Antibody replacements at the interface with a Spo0E family phosphatase

The target is a Spo0E family sporulation regulatory protein-aspartic acid phosphatase from Senegalia massiliensis, possibly a single domain of it. The site is a largely helical surface that mixes hydrophobic and charged side chains. All structures and binding outcomes here are computed predictions, with no experimental measurement behind them.

Target: MFLNYKMKSLLIVEGVKMKINEKINIFRDELNYLISINANYYEIYKLSIYIDSLILEYYREIKKNKSS

Starting antibody Fv: VH: QVHLQQSGAELLRPGTSVKMSCKASGYSFTYYYIGWTKQRPGHGLEWIGDILSEIDSTNYNEKFKGKATLTADKSSSTAYMQFSSLTSEDSAIYYCARRGISKESRFRFDYWGQGTSVTVSS VL: DIILTQDELSNPVTSGESVSISCRSSKSLVNSNGNNLLNWFLQRPGQSPQLLIYLASNRDSGVSDRFSGSGSGTDFTLEISRVKAEDVGVYYCQQLLQGTPTFGGGTKLEIK

Here is the predicted structure of the unmutated complex.
Amino acid sequence: MFLNYKMKSLLIVEGVKMKINEKINIFRDELNYLISINANYYEIYKLSIYIDSLILEYYREIKKNKSS
Amino acid sequence: QVHLQQSGAELLRPGTSVKMSCKASGYSFTYYYIGWTKQRPGHGLEWIGDILSEIDSTNYNEKFKGKATLTADKSSSTAYMQFSSLTSEDSAIYYCARRGISKESRFRFDYWGQGTSVTVSS
Amino acid sequence: DIILTQDELSNPVTSGESVSISCRSSKSLVNSNGNNLLNWFLQRPGQSPQLLIYLASNRDSGVSDRFSGSGSGTDFTLEISRVKAEDVGVYYCQQLLQGTPTFGGGTKLEIK
């Protein structure tokens, strides 16, 4: 089933909200990879904080869209 | 076109330091690791470390901790590697290469710089 | 650390023939997803390494279909069909399972 790929493509075209979602997914995958290879704890921690900042940005976008 | 352009050859004295560069073009620099590899005749290829400039994440081979310092400048799409306290064992060719962060690109060191030759002489 | 062992080729290869290059790992290179985290590179004389094969069997973009990778776990093979002059160089395998990637010692290909 190709639904996930088509949904991602359509979301990418729709601007900043889709861009933030794509970043979250990509960096979550990278976080899981770094954990799986026992990467340096501080670098794993920095990546997790970065992902949290993207999630906060995503919620701000949702709040802005609800106000409009 | 993806391209990695490395700085020129260096001839240095023991005990000094060197900073070499890797300038990227043709792609979104901050979303790819730049990794560094050392090549000496008779010692093969050694991975030194990498940097992901979007989050200033650095990973080092334990052998090179304290020796190598990796930095990047997002505005110029340039990664840097500095070696300190040079010895003759640091004489080598140093390569930069990119690696992505997606499932598709995470394991693909698909583009390499041309190499920077470092010679440490007495 | 994971040690990768590559054998030397005993003789220069005749142009147009096929050759197999081996890489053996001290530990299995299979990750939790079932992927073999093993790459192959060619370094031609005076050049930087070029990625040929990633994840044991996937050709990188623009790499000739004369190159194929196979194997799993601890034993891996790079096969080169119809060897050409441009294939001369040193072939390296690389593992990515542990946080510090390591390389094999290299296998030199020469044409007689």

Numbering is sequential along each chain. Initially, heavy-chain CDR-H1 meets target K23, F27 and E30, CDR-H2 reaches from target F27 to E43, K46, L47 and Y50, and CDR-H3 covers target I26 through Y33. Each mutant is made from and compared with the reference, the best design so far.

Heavy-chain Y31->A / light-chain L97->I is predicted to destabilize the complex. The CDR-H1 tyrosine hydrogen-bonds to target K23 and packs against K23 and F27, whereas alanine, probably too short, makes no lasting contact. Both light-chain residues merely graze target I37.

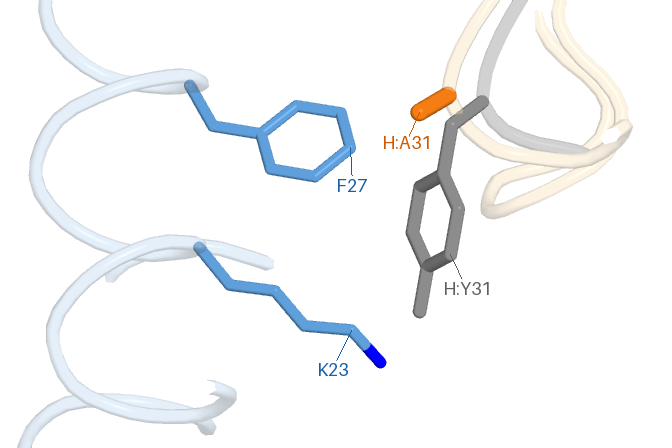
Heavy-chain Y31->A beside target K23 and F27, with the old side chain gray, the new one orange and target residues blue. Only one of the repeated predictions is pictured each time, with dashes for its possible hydrogen bonds; the text counts only contacts that most of the models share.

Heavy-chain Y33->F / light-chain G99->D comes out behind in the prediction. No reliable binding mode emerges. Phenylalanine lacks the hydroxyl that bonds to target E30, while aspartate puts a charge near hydrophobic target I37; either could be responsible.

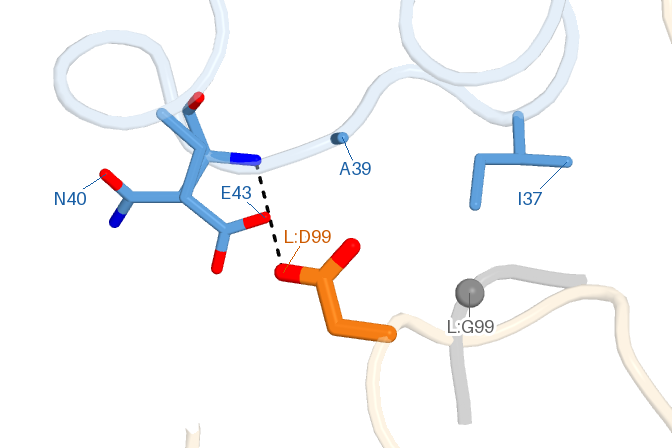
Light-chain G99->D near target I37, A39, N40 and E43.

Heavy-chain Y33->Q / I55->S is predicted to destabilize the complex severely. The antibody cannot be placed with confidence. Glutamine gives up the ring resting on target E30, and small, polar serine probably cannot replace isoleucine against target L47 and Y50.

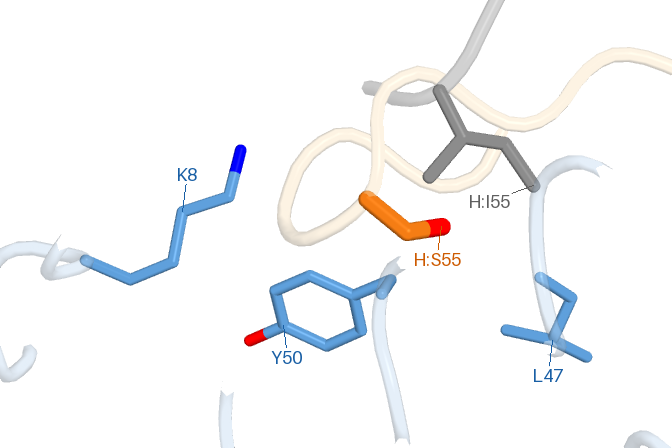
Heavy-chain I55->S with target K8, L47 and Y50.

Heavy-chain Y33->F / light-chain L97->F falls far behind in the prediction. The pose is again uncertain. Repeated losses without heavy-chain Y33 suggest that its hydrogen bond to target E30 matters, although the larger light-chain residue may also fit poorly beside target I37.

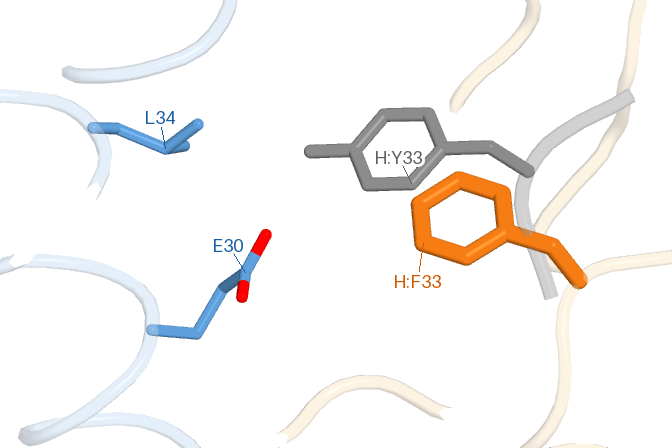
Heavy-chain Y33->F with target E30 and L34.

Heavy-chain Y31->V / I55->Y is predicted to stabilize the complex and becomes the reference. Valine gives up the hydrogen bond to target K23 but packs against target M18, I26 and F27. The CDR-H2 tyrosine keeps the contacts with target L47 and Y50 and adds F27 and K46. As the pose shifts, heavy-chain L52 reaches target F27 and heavy-chain E54 pairs with target K23. Broader hydrophobic coverage plausibly outweighs the lost hydrogen bonds.

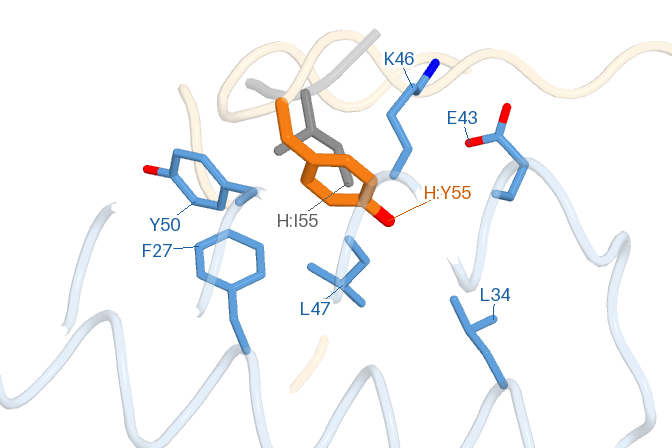
Heavy-chain I55->Y among target F27, K46, L47 and Y50.

With heavy-chain L52->I / E54->Q / S57->D, the complex is predicted to be greatly destabilized. No dependable pose results. Glutamine cannot keep the salt bridge to target K23, and aspartate may repel target E43, to which serine hydrogen-bonds. Isoleucine also reshapes the side chain facing target F27.

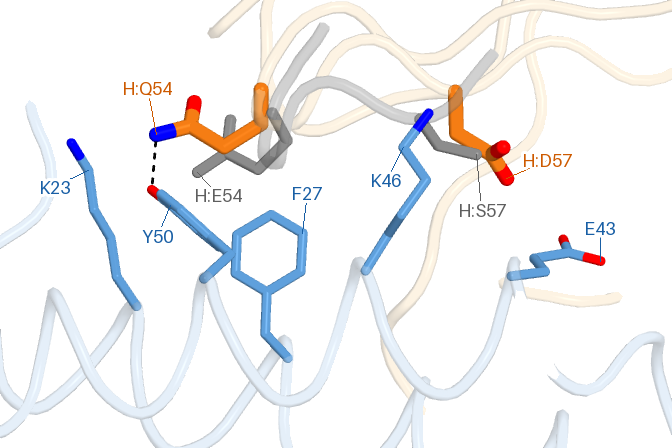
Heavy-chain E54->Q / S57->D with target K23, F27, E43, K46 and Y50.

Heavy-chain L52->Y / F107->Y comes out far behind in the prediction. The original residues pack on target F27 and Y33, respectively. Larger, more polar tyrosines may crowd these spots, but the placement is too uncertain to tell.

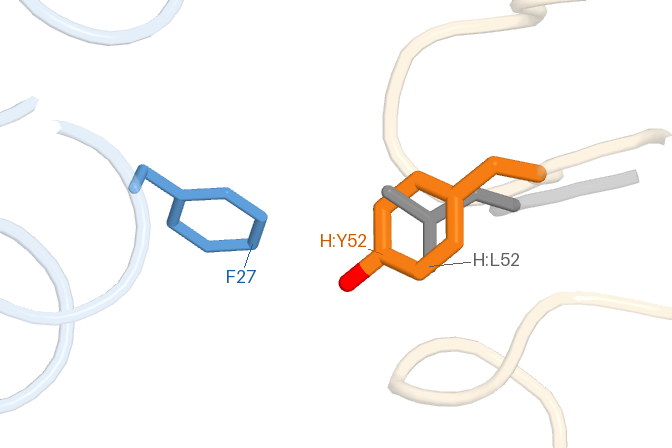
Heavy-chain L52->Y beside target F27.

Heavy-chain R106->N / F107->A comes out ahead in the prediction, and both CDR-H3 replacements enter the reference. Asparagine still packs on target Y33 but loses arginine's bonds to target E30 and the D29 backbone, while alanine only brushes target Y33. In the shifted pose, heavy-chain R99 takes over the salt bridge to target E30. The smaller side chains may let the loop settle more favorably.

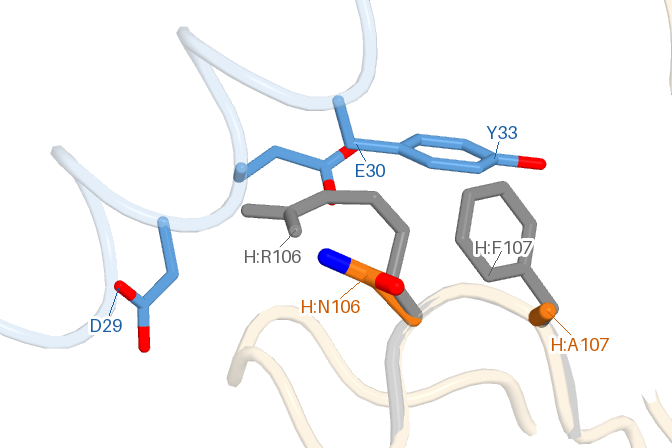
Heavy-chain R106->N / F107->A near target D29, E30 and Y33, with the old antibody overlaid on the new pose.

Heavy-chain S28->D / light-chain Q98->G leaves predicted stability essentially unchanged, so the reference stays. Aspartate only skims target V16. Glycine preserves glutamine's hydrogen bond to target I37, which joins the backbones and needs no side chain.

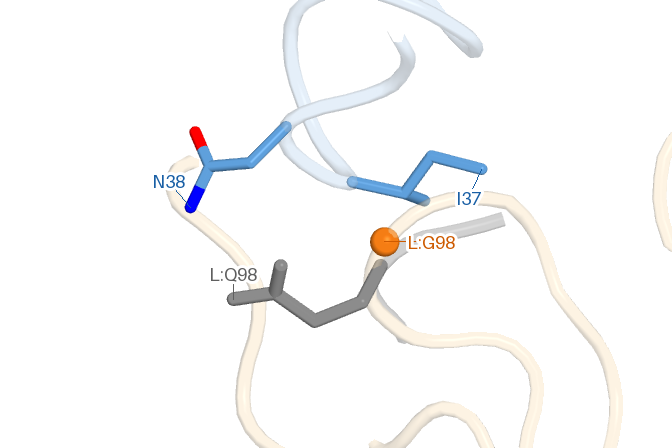
Light-chain Q98->G beside target I37 and N38.

Heavy-chain E54->G / Y55->F / R99->I is predicted to destabilize the complex sharply. No credible pose remains. Glycine and isoleucine cannot supply the salt bridges to target K23 and E30, a likelier cause than losing the tyrosine hydroxyl, though the effects are not separated.

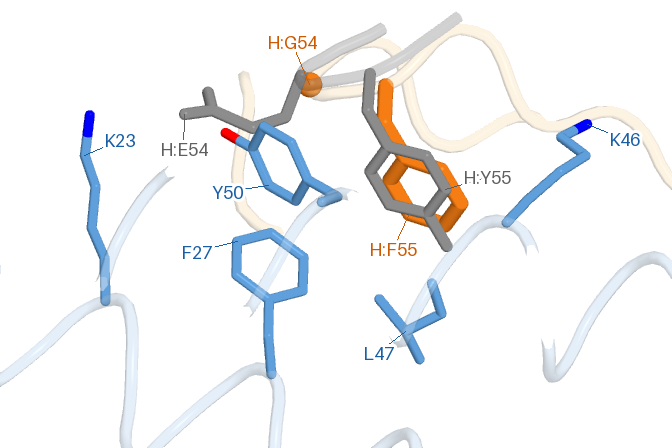
Heavy-chain E54->G / Y55->F with target K23, F27, K46, L47 and Y50.

The prediction puts heavy-chain S28->D / T30->S / I101->L ahead, making it the reference. With the pose shifted, aspartate packs against target K17 and hydrogen-bonds to the M18 backbone, where serine had no stable contact. Heavy-chain S30 contacts little, and leucine retains isoleucine's packing on target I26, F27 and E30. The extended interface may help, but the same aspartate brought no gain earlier and cannot take sole credit.

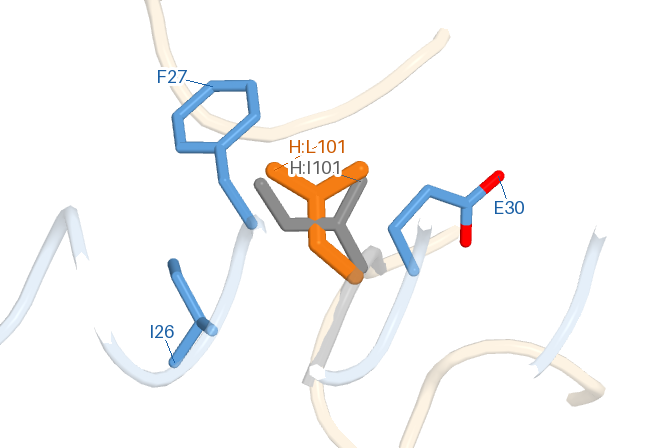
Heavy-chain I101->L against target I26, F27 and E30, with the old antibody overlaid on the new pose.

Heavy-chain S105->R / light-chain L96->A is predicted to destabilize the complex. Neither serine nor arginine engages the target. The light-chain backbone bond to target Y33 disappears, and heavy-chain E54 loses target K23 and F27. These losses are probably indirect, arising as the antibody shifts.

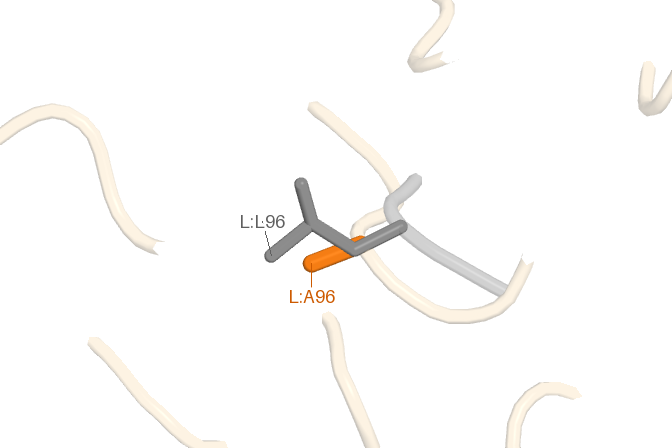
Light-chain L96->A, with the old antibody overlaid on the new pose and no target residue close enough to draw.

Heavy-chain Y55->L / L101->V / N106->R trails the reference in the prediction. Leucine loses tyrosine's contact with target F27, and valine keeps its packing but loses the backbone bond to target E30. Arginine regains target D29 and E30, yet the salt bridges from heavy-chain E54 and R99 vanish, apparently a poor exchange.

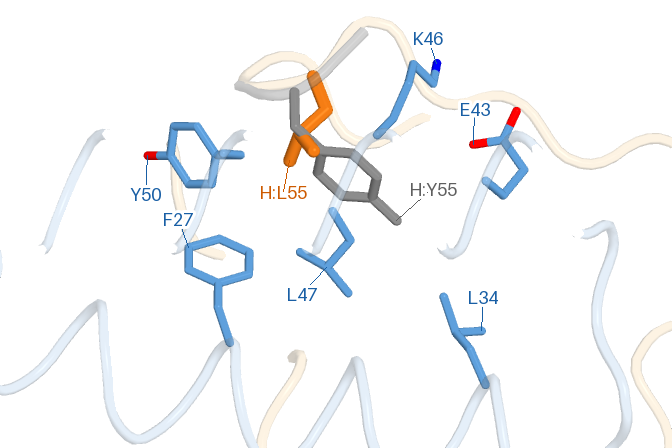
Heavy-chain Y55->L among target F27, K46, L47 and Y50.

For heavy-chain E104->K / S105->R / N106->R, the prediction is a large destabilization. Lysine finds no partner, and heavy-chain R105 scarcely reaches target I26. Heavy-chain R106 again pairs with target E30 while heavy-chain R99 and L101 lose their bonds to it. The arginines may compete, and clustered positive charge may distort CDR-H3.

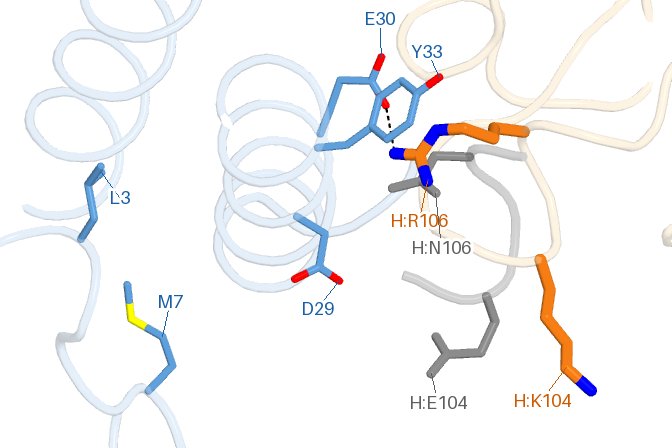
Heavy-chain E104->K / N106->R near target D29, E30 and Y33.

Heavy-chain L101->V / light-chain L97->V comes out behind in the prediction. The heavy-chain valine still packs on target E30 but loses the backbone bond and the contacts with I26 and F27. The light-chain valine draws back from target I37. Shorter side chains probably fill these spaces less well.

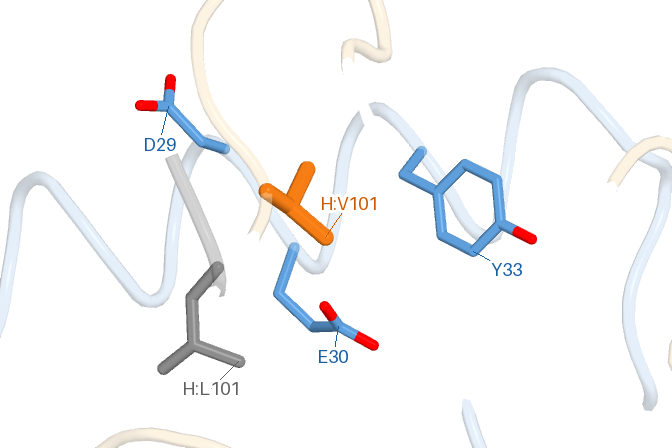
Heavy-chain L101->V near target D29, E30 and Y33, with the old antibody overlaid on the new pose.

Heavy-chain Y111->E / light-chain S61->E is about neutral in the prediction and is not retained. Neither position holds a contact with the target before or after, which probably explains why the added charges matter little.

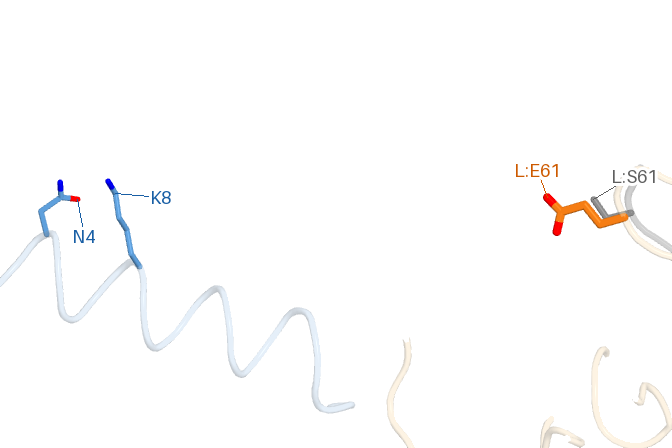
Light-chain S61->E with target N4 and K8.

The best design carries heavy-chain S28->D / T30->S / Y31->V / I55->Y / I101->L / R106->N / F107->A and the original light chain. It comes out far ahead of the starting antibody in the prediction, with a confidently modelled interface.

Final antibody Fv: VH: QVHLQQSGAELLRPGTSVKMSCKASGYDFSVYYIGWTKQRPGHGLEWIGDILSEYDSTNYNEKFKGKATLTADKSSSTAYMQFSSLTSEDSAIYYCARRGLSKESNARFDYWGQGTSVTVSS VL: DIILTQDELSNPVTSGESVSISCRSSKSLVNSNGNNLLNWFLQRPGQSPQLLIYLASNRDSGVSDRFSGSGSGTDFTLEISRVKAEDVGVYYCQQLLQGTPTFGGGTKLEIK

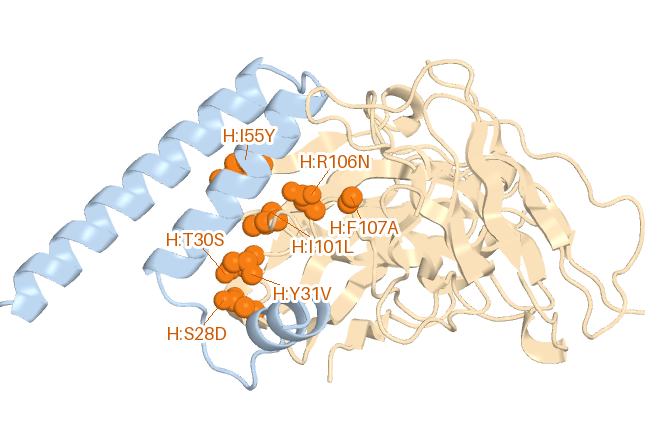
The final complex, with the target pale blue, the antibody pale orange and side chains differing from the start as orange spheres.

The predictions favor hydrophobic coverage of target I26, F27, L47 and Y50, using heavy-chain V31 and L52, an aromatic ring at heavy-chain 55 and a side chain longer than valine at heavy-chain 101. Light-chain L97 covers target I37. Around this packing they favor matched polar partners: heavy-chain E54 for target K23, heavy-chain Y33 and R99 for target E30, and neutral heavy-chain S57 for target E43. Heavy-chain D28 extends the edge to target K17 and M18, and small residues at heavy-chain 106 and 107 suit the region by target Y33.

The predictions disfavor removing those polar partners, shortening the packing side chains as far as alanine or serine, enlarging heavy-chain L52 and adding positive charge to CDR-H3. Every replacement was tried in combination, so these preferences for individual positions remain inferences.